The starting design is a helical minibinder of 92 residues, set against an archaeal MazG nucleotide pyrophosphohydrolase domain protein. Nothing here was tested in the lab: the structures and all effects on binding are a model's predictions.

Target: MELERFQQEMAKRFAEFDRESGPFFLMTVLTAELGELAEAVKNDDPTGVSEELADLIFTAVSIANIYGINLSKALSEKYLDRNIKEISNEWKEPYLGKRAERL

Starting design: MSIREKFEELLEELREAAEEMPDPQVRIALAQVIKVVAWLGENGSLEDIIEMLRQQISVFKKFPEEALKEGARLLEKFLKKIEELHEEEEAQ

This is the structural model for those sequences.
């Protein structure tokens, strides 16, 4: 299942409910889930890690839907579709990112 | 039985009852409330839990779906038990 499709299905089922719960409640859910993930990692429990990562992503999608954020677009713009010209123009540090084909 | 032990028993009863709810979306919503209850039990107070439960029960009740009303009733039952536990804690 693609992220955008999953996000749309969640919006149909949960967005109104999530708006009423509000972002503070959802941030508390996310905080609790992060603690559960940390425990799963500490215990070297791959099944628990998988379950808690799914829960974290589910809750993050709920928050995105409250704000009307398209997560696939946000991820692409931030990490994948960066302007290579901006990277080239800022040659001052060894780890300034560039598109791999140009670096 | 200590306040902590009574709290953990009540929380486990709620987990079990929530898993028996027939509507999968209500089960998801209840699971989220239960995670916050557990977290506040470790990092907050019974009063914090009471305040959060009252807010979330209000949210469940805003919607017409009977499955959400059933979830609200389950949380109300739990809330009463937590309120009694809080009164016991303050008496100690």
């Amino acid at each position: 299942m693609e992220l955008e499709r999953f996000q749309q299905e969640m919006a149909k089922r949960f967005a109104e409910f999530d708006r009423e719960s509000g972002p503070f409640f959802l941030m508390t859910v996310l905080t609790a889930e992060l603690g559960e993930l940390a425990e799963a990692v500490k215990n070297d429990d791959p099944t628990g890690v998988s379950e808690e990562l799914a829960d974290l992503i589910f809750t993050a999608v709920s928050i995105a839907n409250i704000y009307g954020i398209n997560l696939s677009k946000a991820l692409s713009e931030k990490y994948l579709d960066r302007n290579i010209k901006e990277i080239s123009n800022e040659w001052k540090e060894p780890y300034l990112g560039k598109r791999a084909e140009r670096l | 039985m200590s306040i902590r032990e009574k709290f953990e028993e009540l929380l486990e009863e709620l987990r079990e009852a929530a898993e028996e709810m027939p509507d999968p979306q209500v089960r998801i919503a209840l699971a989220q409330v239960i995670k916050v209850v557990a977290w506040l039990g470790e990092n907050g107070s019974l009063e914090d839990i009471i305040e959060m439960l009252r807010q979330q029960i209000s949210v469940f009740k805003k919607f017409p779906e009977e499955a959400l009303k059933e979830g609200a009733r389950l949380l109300e039952k739990f809330l009463k038990k937590i309120e009694e536990l809080h009164e016991e804690e303050e008496a100690q």

The binder rests on a helical surface of the target. Along its second helix, Q25 and I28 meet target F14, V36 and W39 cover the stretch from target F25 to A32, and K35 forms salt bridges with target E33, E36, E52 and D55. From its third helix onward, M52 and Q56 lie against target F25, while V59, F60, F63 and L68 gather around target F17. Each step alters the binder and is compared with the working design, the best so far, which is replaced only when a step improves on it.

What does Q32I + K35F do to the starting design?

Result: Predicted affinity is far lower, and the model cannot place the binder reliably. Binder Q32 touched target V29, and K35 paired with the acidic cluster. Phenylalanine cannot balance those charges, a likely cause, although Q32I may contribute.

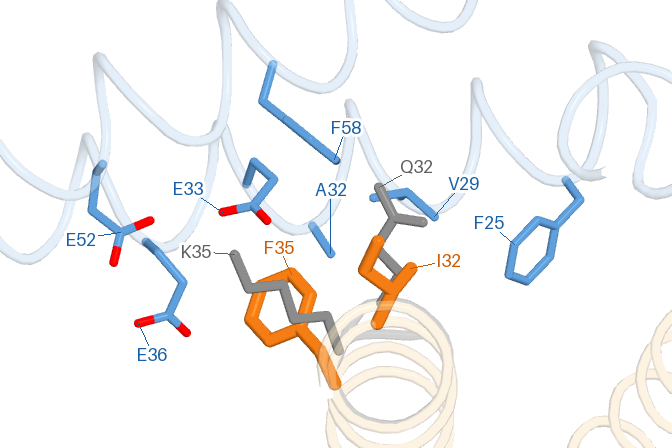
Q32I and K35F near target V29, E33, E36 and E52, with old side chains gray, new ones orange and target residues blue. The close-ups each come from a single predicted structure, whose polar contacts are dashed; only those that persist from model to model count as bonds in the text.

How does M52L + F63I fare?

Result: It underperforms badly in silico. Binder L52 still meets target F25, but I63, smaller than the ring it replaces, keeps target E16 and F17 while losing E20. Binder K35 also loses its salt bridge to target E33. Neither change can be blamed alone.

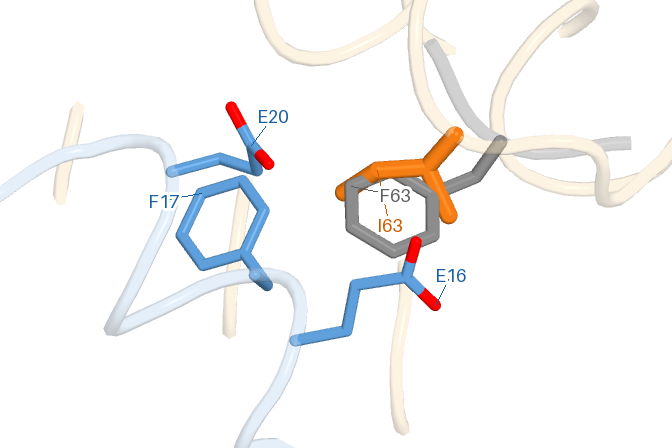
F63I beside target E16, F17 and E20.

What follows from Q25L + M52W?

Result: The binder is much less likely to bind, by the model, and has no dependable placement. Leucine removes a polar group beside target R13, and tryptophan may be too bulky where methionine lay against target F25.

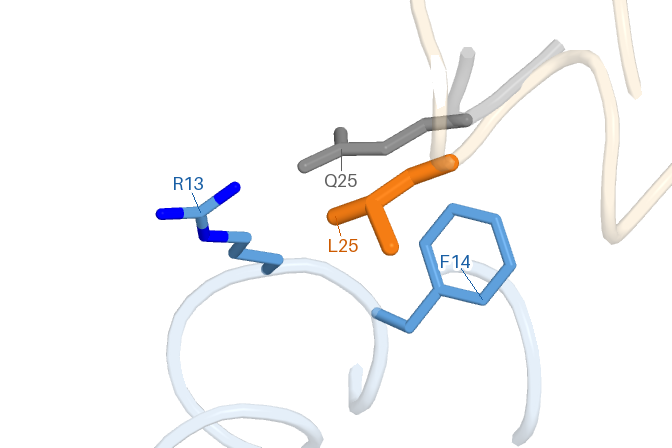
Q25L beside target R13 and F14.

What happens when V36A + Q56N shortens two side chains?

Result: The pair is predicted to be harmful. Binder A36 keeps target F25 and T28 but falls short of V29, and N56 loses the hydrogen bond to target S21. Binder V33 gains contact with target F25, apparently too little to compensate.

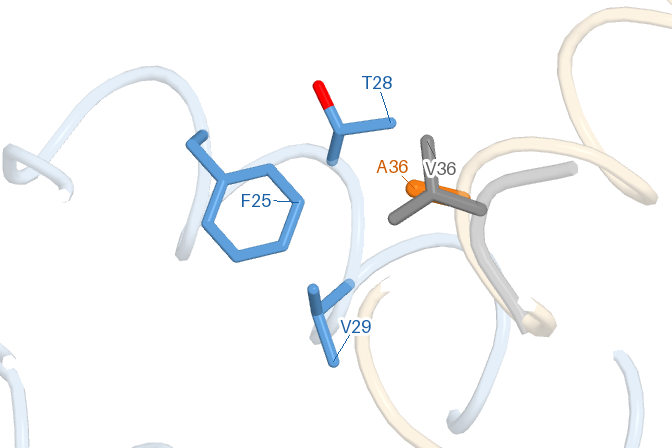
V36A with target F25, T28 and V29.

What is the effect of Q32M + V33L?

Result: The design is predicted to bind more weakly. Binder M32 adds target F58 to its contact with V29, and L33 rests against target F25, which valine only grazed. However, binder K35 loses its salt bridge to target E33, and K62 draws back from target E20. The added nonpolar contact may come at their expense.

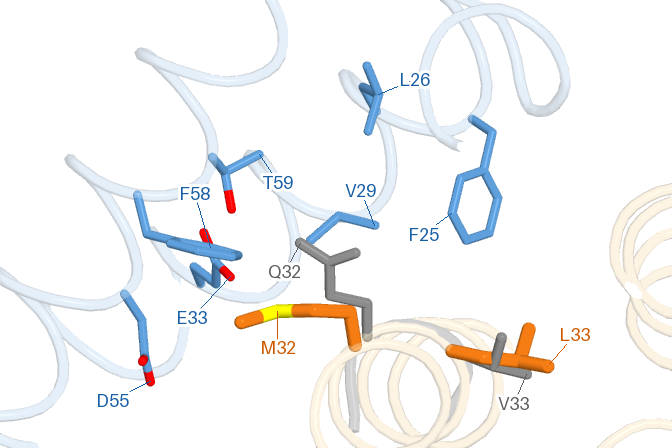
Q32M and V33L among target F25, V29 and F58.

What does a single hydroxyl group do in F63Y?

Result: Predicted affinity is lower. Phenylalanine touched target E16, F17 and E20, whereas tyrosine keeps only F17. Binder L68 also leaves target F17, and K62 loosens from target E20. The hydroxyl seems to unsettle the group, despite a new hydrogen bond from binder Q55 to the backbone of target S21.

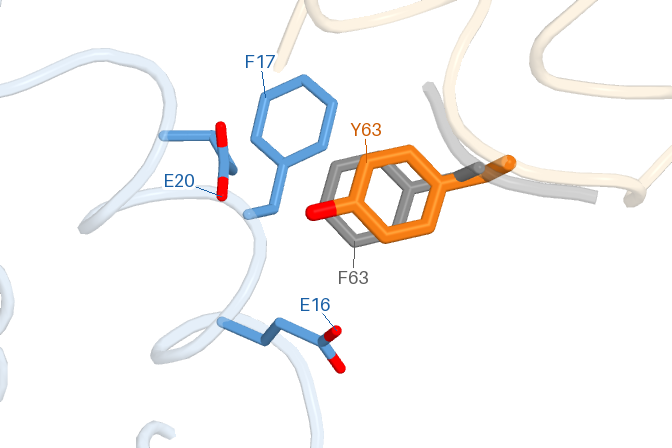
F63Y next to target E16, F17 and E20.

How does V59R compare, with target E20 close by?

Result: It is predicted to be very harmful. Like valine, binder R59 touches target F17 and E20. It adds hydrogen bonds to target S21 and the F17 backbone, but no salt bridge. Meanwhile, binder Q56 loses its bond to target S21, and M52 leaves target F25. The long side chain probably displaces its neighbours.

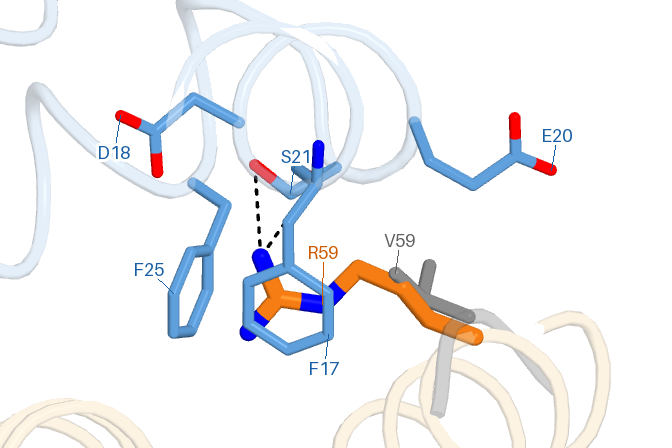
V59R among target F17, E20 and S21.

What comes of Q56F + F60L?

Result: The model makes binding far less likely and finds no trustworthy pose. Binder position 56 gives up the amide that bonded to target S21, and position 60 gives up the ring that met target F17. Either loss could matter.

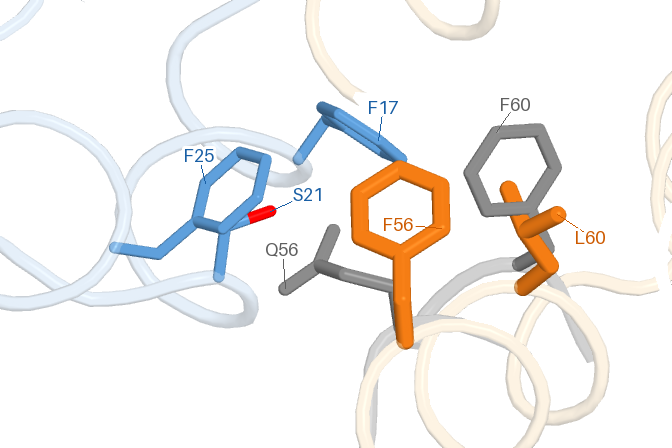
Q56F and F60L near target F17, S21 and F25.

What about V59I, which adds just one carbon?

Result: It underperforms in silico. Isoleucine keeps target F17 and E20, but binder Q56 loses its hydrogen bond to target S21, as it did with arginine, and K62 eases away from target E20. Together, these variants suggest little room beyond a valine.

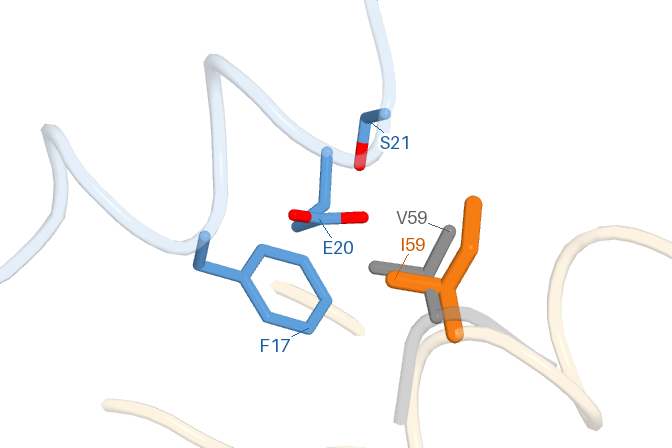
V59I with target F17, E20 and S21.

Where does Q25Y + I28V leave the design?

Result: The pair is predicted to be harmless, with no real gain, and is not kept. Binder Y25 retains target R13 and F14 and adds a hydrogen bond to R13, while V28 still reaches target F14 and F58. Binder K35 loses its salt bridge to target E33, so gains and losses may cancel.

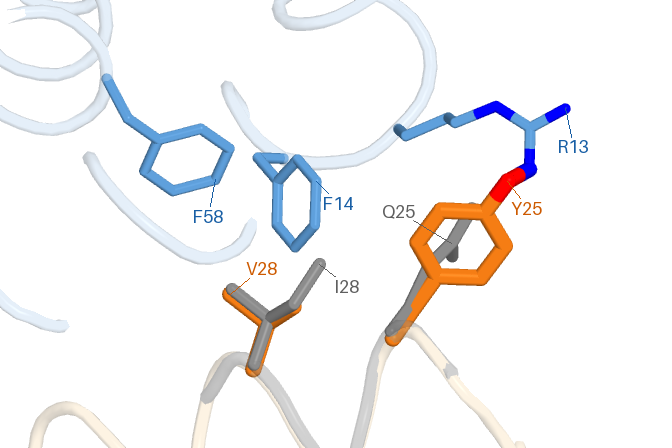
Q25Y and I28V facing target R13, F14 and F58.

How does the model respond to Q32V + K62H?

Result: It predicts weaker binding. Binder V32 touches target F25 as well as V29. H62 stays beside target E20, but histidine is mostly uncharged and the lysine's salt bridge disappears. That loss is a plausible cause, though binder K35 also loses its bridge to target E33.

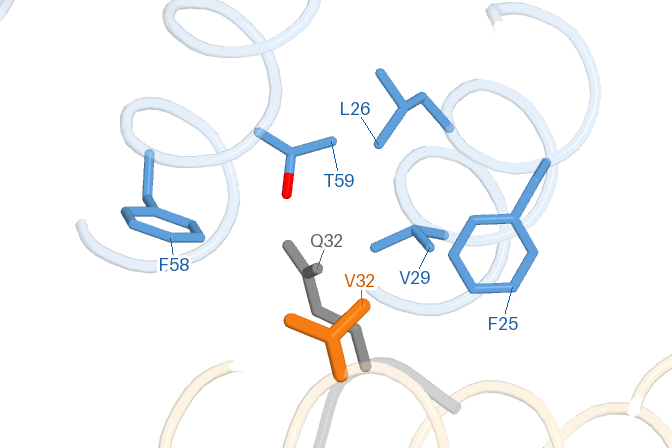
Q32V near target F25 and V29.

What does F60N + L68I bring?

Result: Predicted affinity falls sharply, and the binder's position becomes uncertain. Both original side chains lay against target F17. Polar asparagine is a poor substitute for a ring there, and isoleucine branches differently from leucine, so the nonpolar cover over F17 may break up.

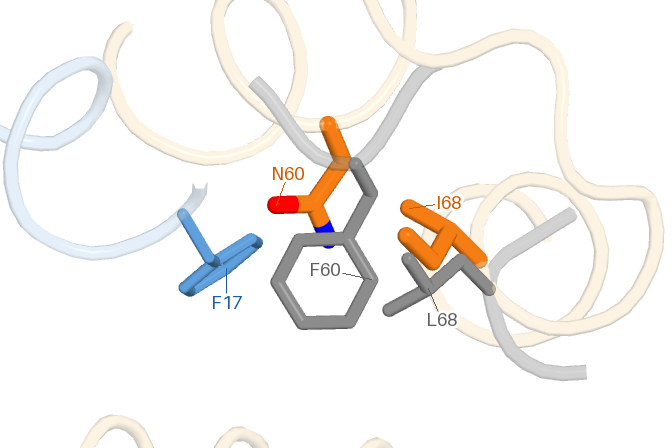
F60N and L68I around target F17.

How does Q25T + Q56N perform?

Result: The design is less likely to bind, by the model. Binder T25 keeps target F14 and hydrogen-bonds to target R13, while N56 again misses target S21. Both steps containing Q56N lose ground, which hints that glutamine's reach matters, although neither isolates it.

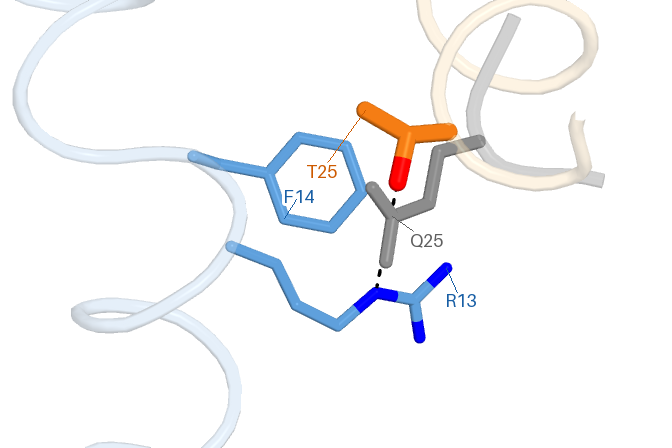
Q25T beside target R13 and F14.

What happens with V33W?

Result: It underperforms by a wide margin in silico, with no reliable pose. Binder V33 only brushed target F25, but a light contact need not mean spare room. Tryptophan probably crowds the interface or the binder's own helices.

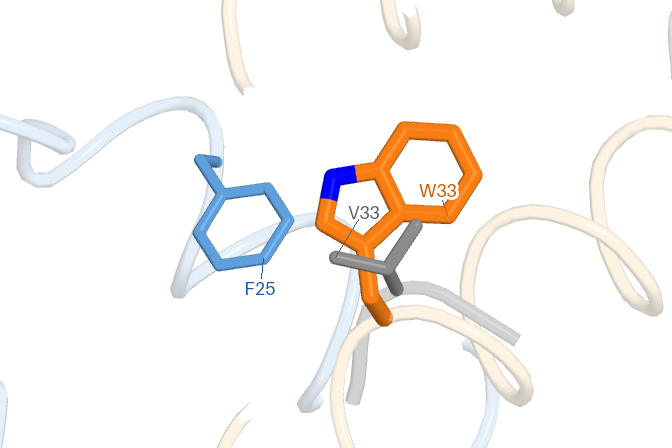
V33W next to target F25.

What is the effect of Q25D + W39Y?

Result: The pair outperforms the starting design in silico and becomes the working design. Binder D25 keeps target F14 and turns a simple contact with target R13 into a salt bridge. Y39 keeps target T31 and A32 and adds T28. Both charge pairing and a better-fitting ring could help, and the credit cannot be divided.

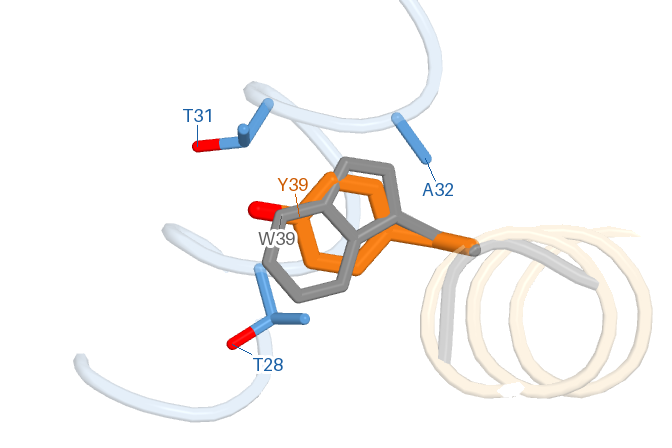
W39Y with target T28, T31 and A32.

Starting from that design, what does D25W + F63H do?

Result: Predicted affinity is lower. Binder W25 touches target R13 and F14 but cannot form the salt bridge. H63 retains the phenylalanine's contacts and hydrogen-bonds to target E20, while binder K62 loses its salt bridge to that residue. Losing both charge pairs may outweigh the new bond.

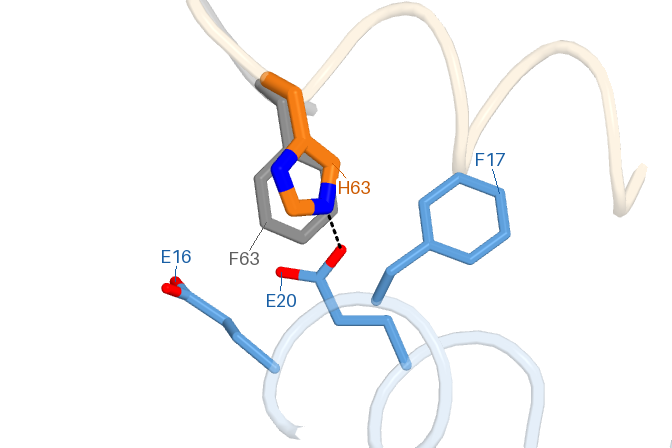
F63H facing target E16, F17 and E20.

How does D25I + I28F turn out?

Result: These changes are predicted to be strongly harmful. Binder I25 loses the salt bridge to target R13 and scarcely reaches target F14. F28 meets target F14 and F58, as isoleucine did, so its bulk brings no new partner. The contacts alone do not explain so large a drop.

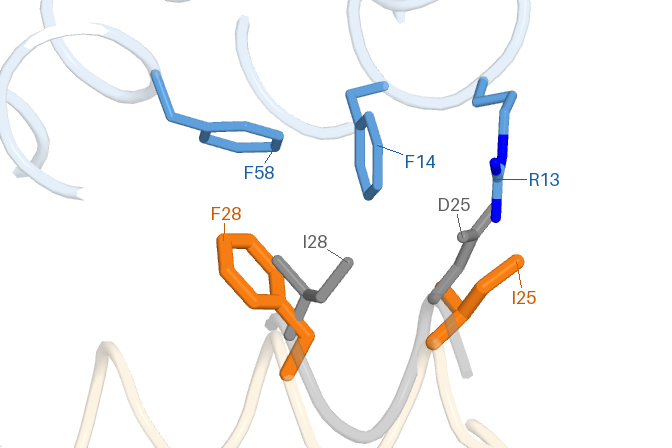
D25I and I28F near target R13, F14 and F58.

What does A29K do?

Result: The design is predicted to bind more tightly, and A29K joins Q25D + W39Y in the working design. Alanine touched only target F17. Lysine lays its hydrocarbon stem against target F14 and F17 and forms a salt bridge with target D18, while binder V59 gains contact with target S21. This change stands alone, and it probably works by matching both the rings and the acid beside them.

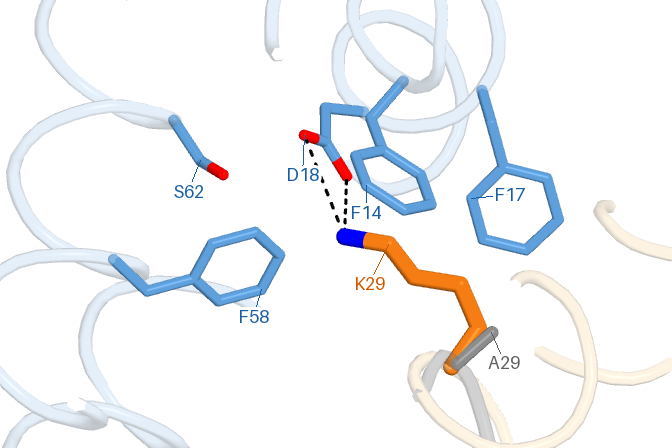
A29K among target F14, F17 and D18.

And what of K29T + K35R?

Result: The pair underperforms the working design in silico and is dropped. Binder T29 keeps target F14 and F17 but loses the salt bridge to D18. R35 still bridges to target E52 and D55, but no longer to E33 or E36. Arginine keeps the charge, yet its broad tip may fit this cluster less well.

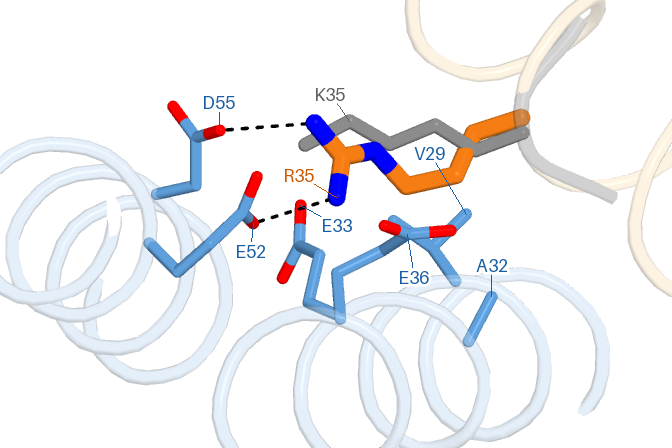
K35R near target E33, E36, E52 and D55.

The best design overall carries Q25D + A29K + W39Y. Its predicted affinity is far higher than that of the starting design, and the model is confident of its interface.

Final design: MSIREKFEELLEELREAAEEMPDPDVRIKLAQVIKVVAYLGENGSLEDIIEMLRQQISVFKKFPEEALKEGARLLEKFLKKIEELHEEEEAQ

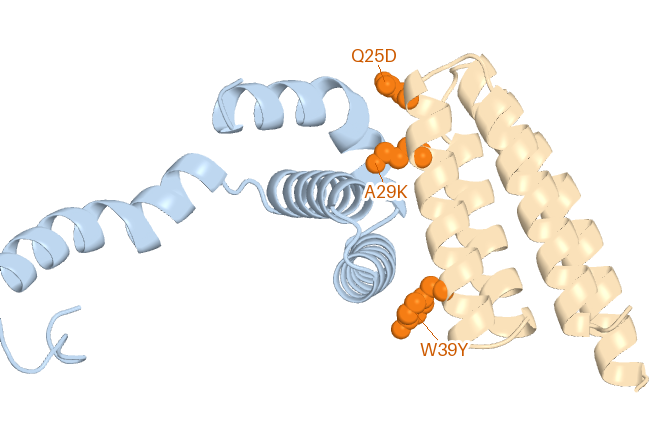
The final complex, with the target pale blue, the binder pale orange and the side chains that differ from the start as orange spheres.

For this target, the predictions favor a closely fitted nonpolar centre bordered by matched charges. They favor binder lysine at 29, spanning target F14 and F17 to reach D18, which is the only gain traced to a single change. Support for the other charges comes from paired changes: aspartate at 25 for target R13, lysine at 35 for the target's acidic cluster, and lysine at 62 for target E20.

Around target F17, the favored binder residues are a compact valine at 59, phenylalanines at 60 and 63, and leucine at 68. Isoleucine or valine at 28 covers target F14 and F58. Methionine at 52, valine at 36 and tyrosine at 39 cover the stretch from target F25 to A32, and glutamine at 56 reaches target S21.

The predictions argue against added bulk at binder positions 33 and 59, tyrosine at 63, and trading salt bridges for nonpolar contact. A new contact deserves caution whenever neighbouring residues lose theirs to make room for it.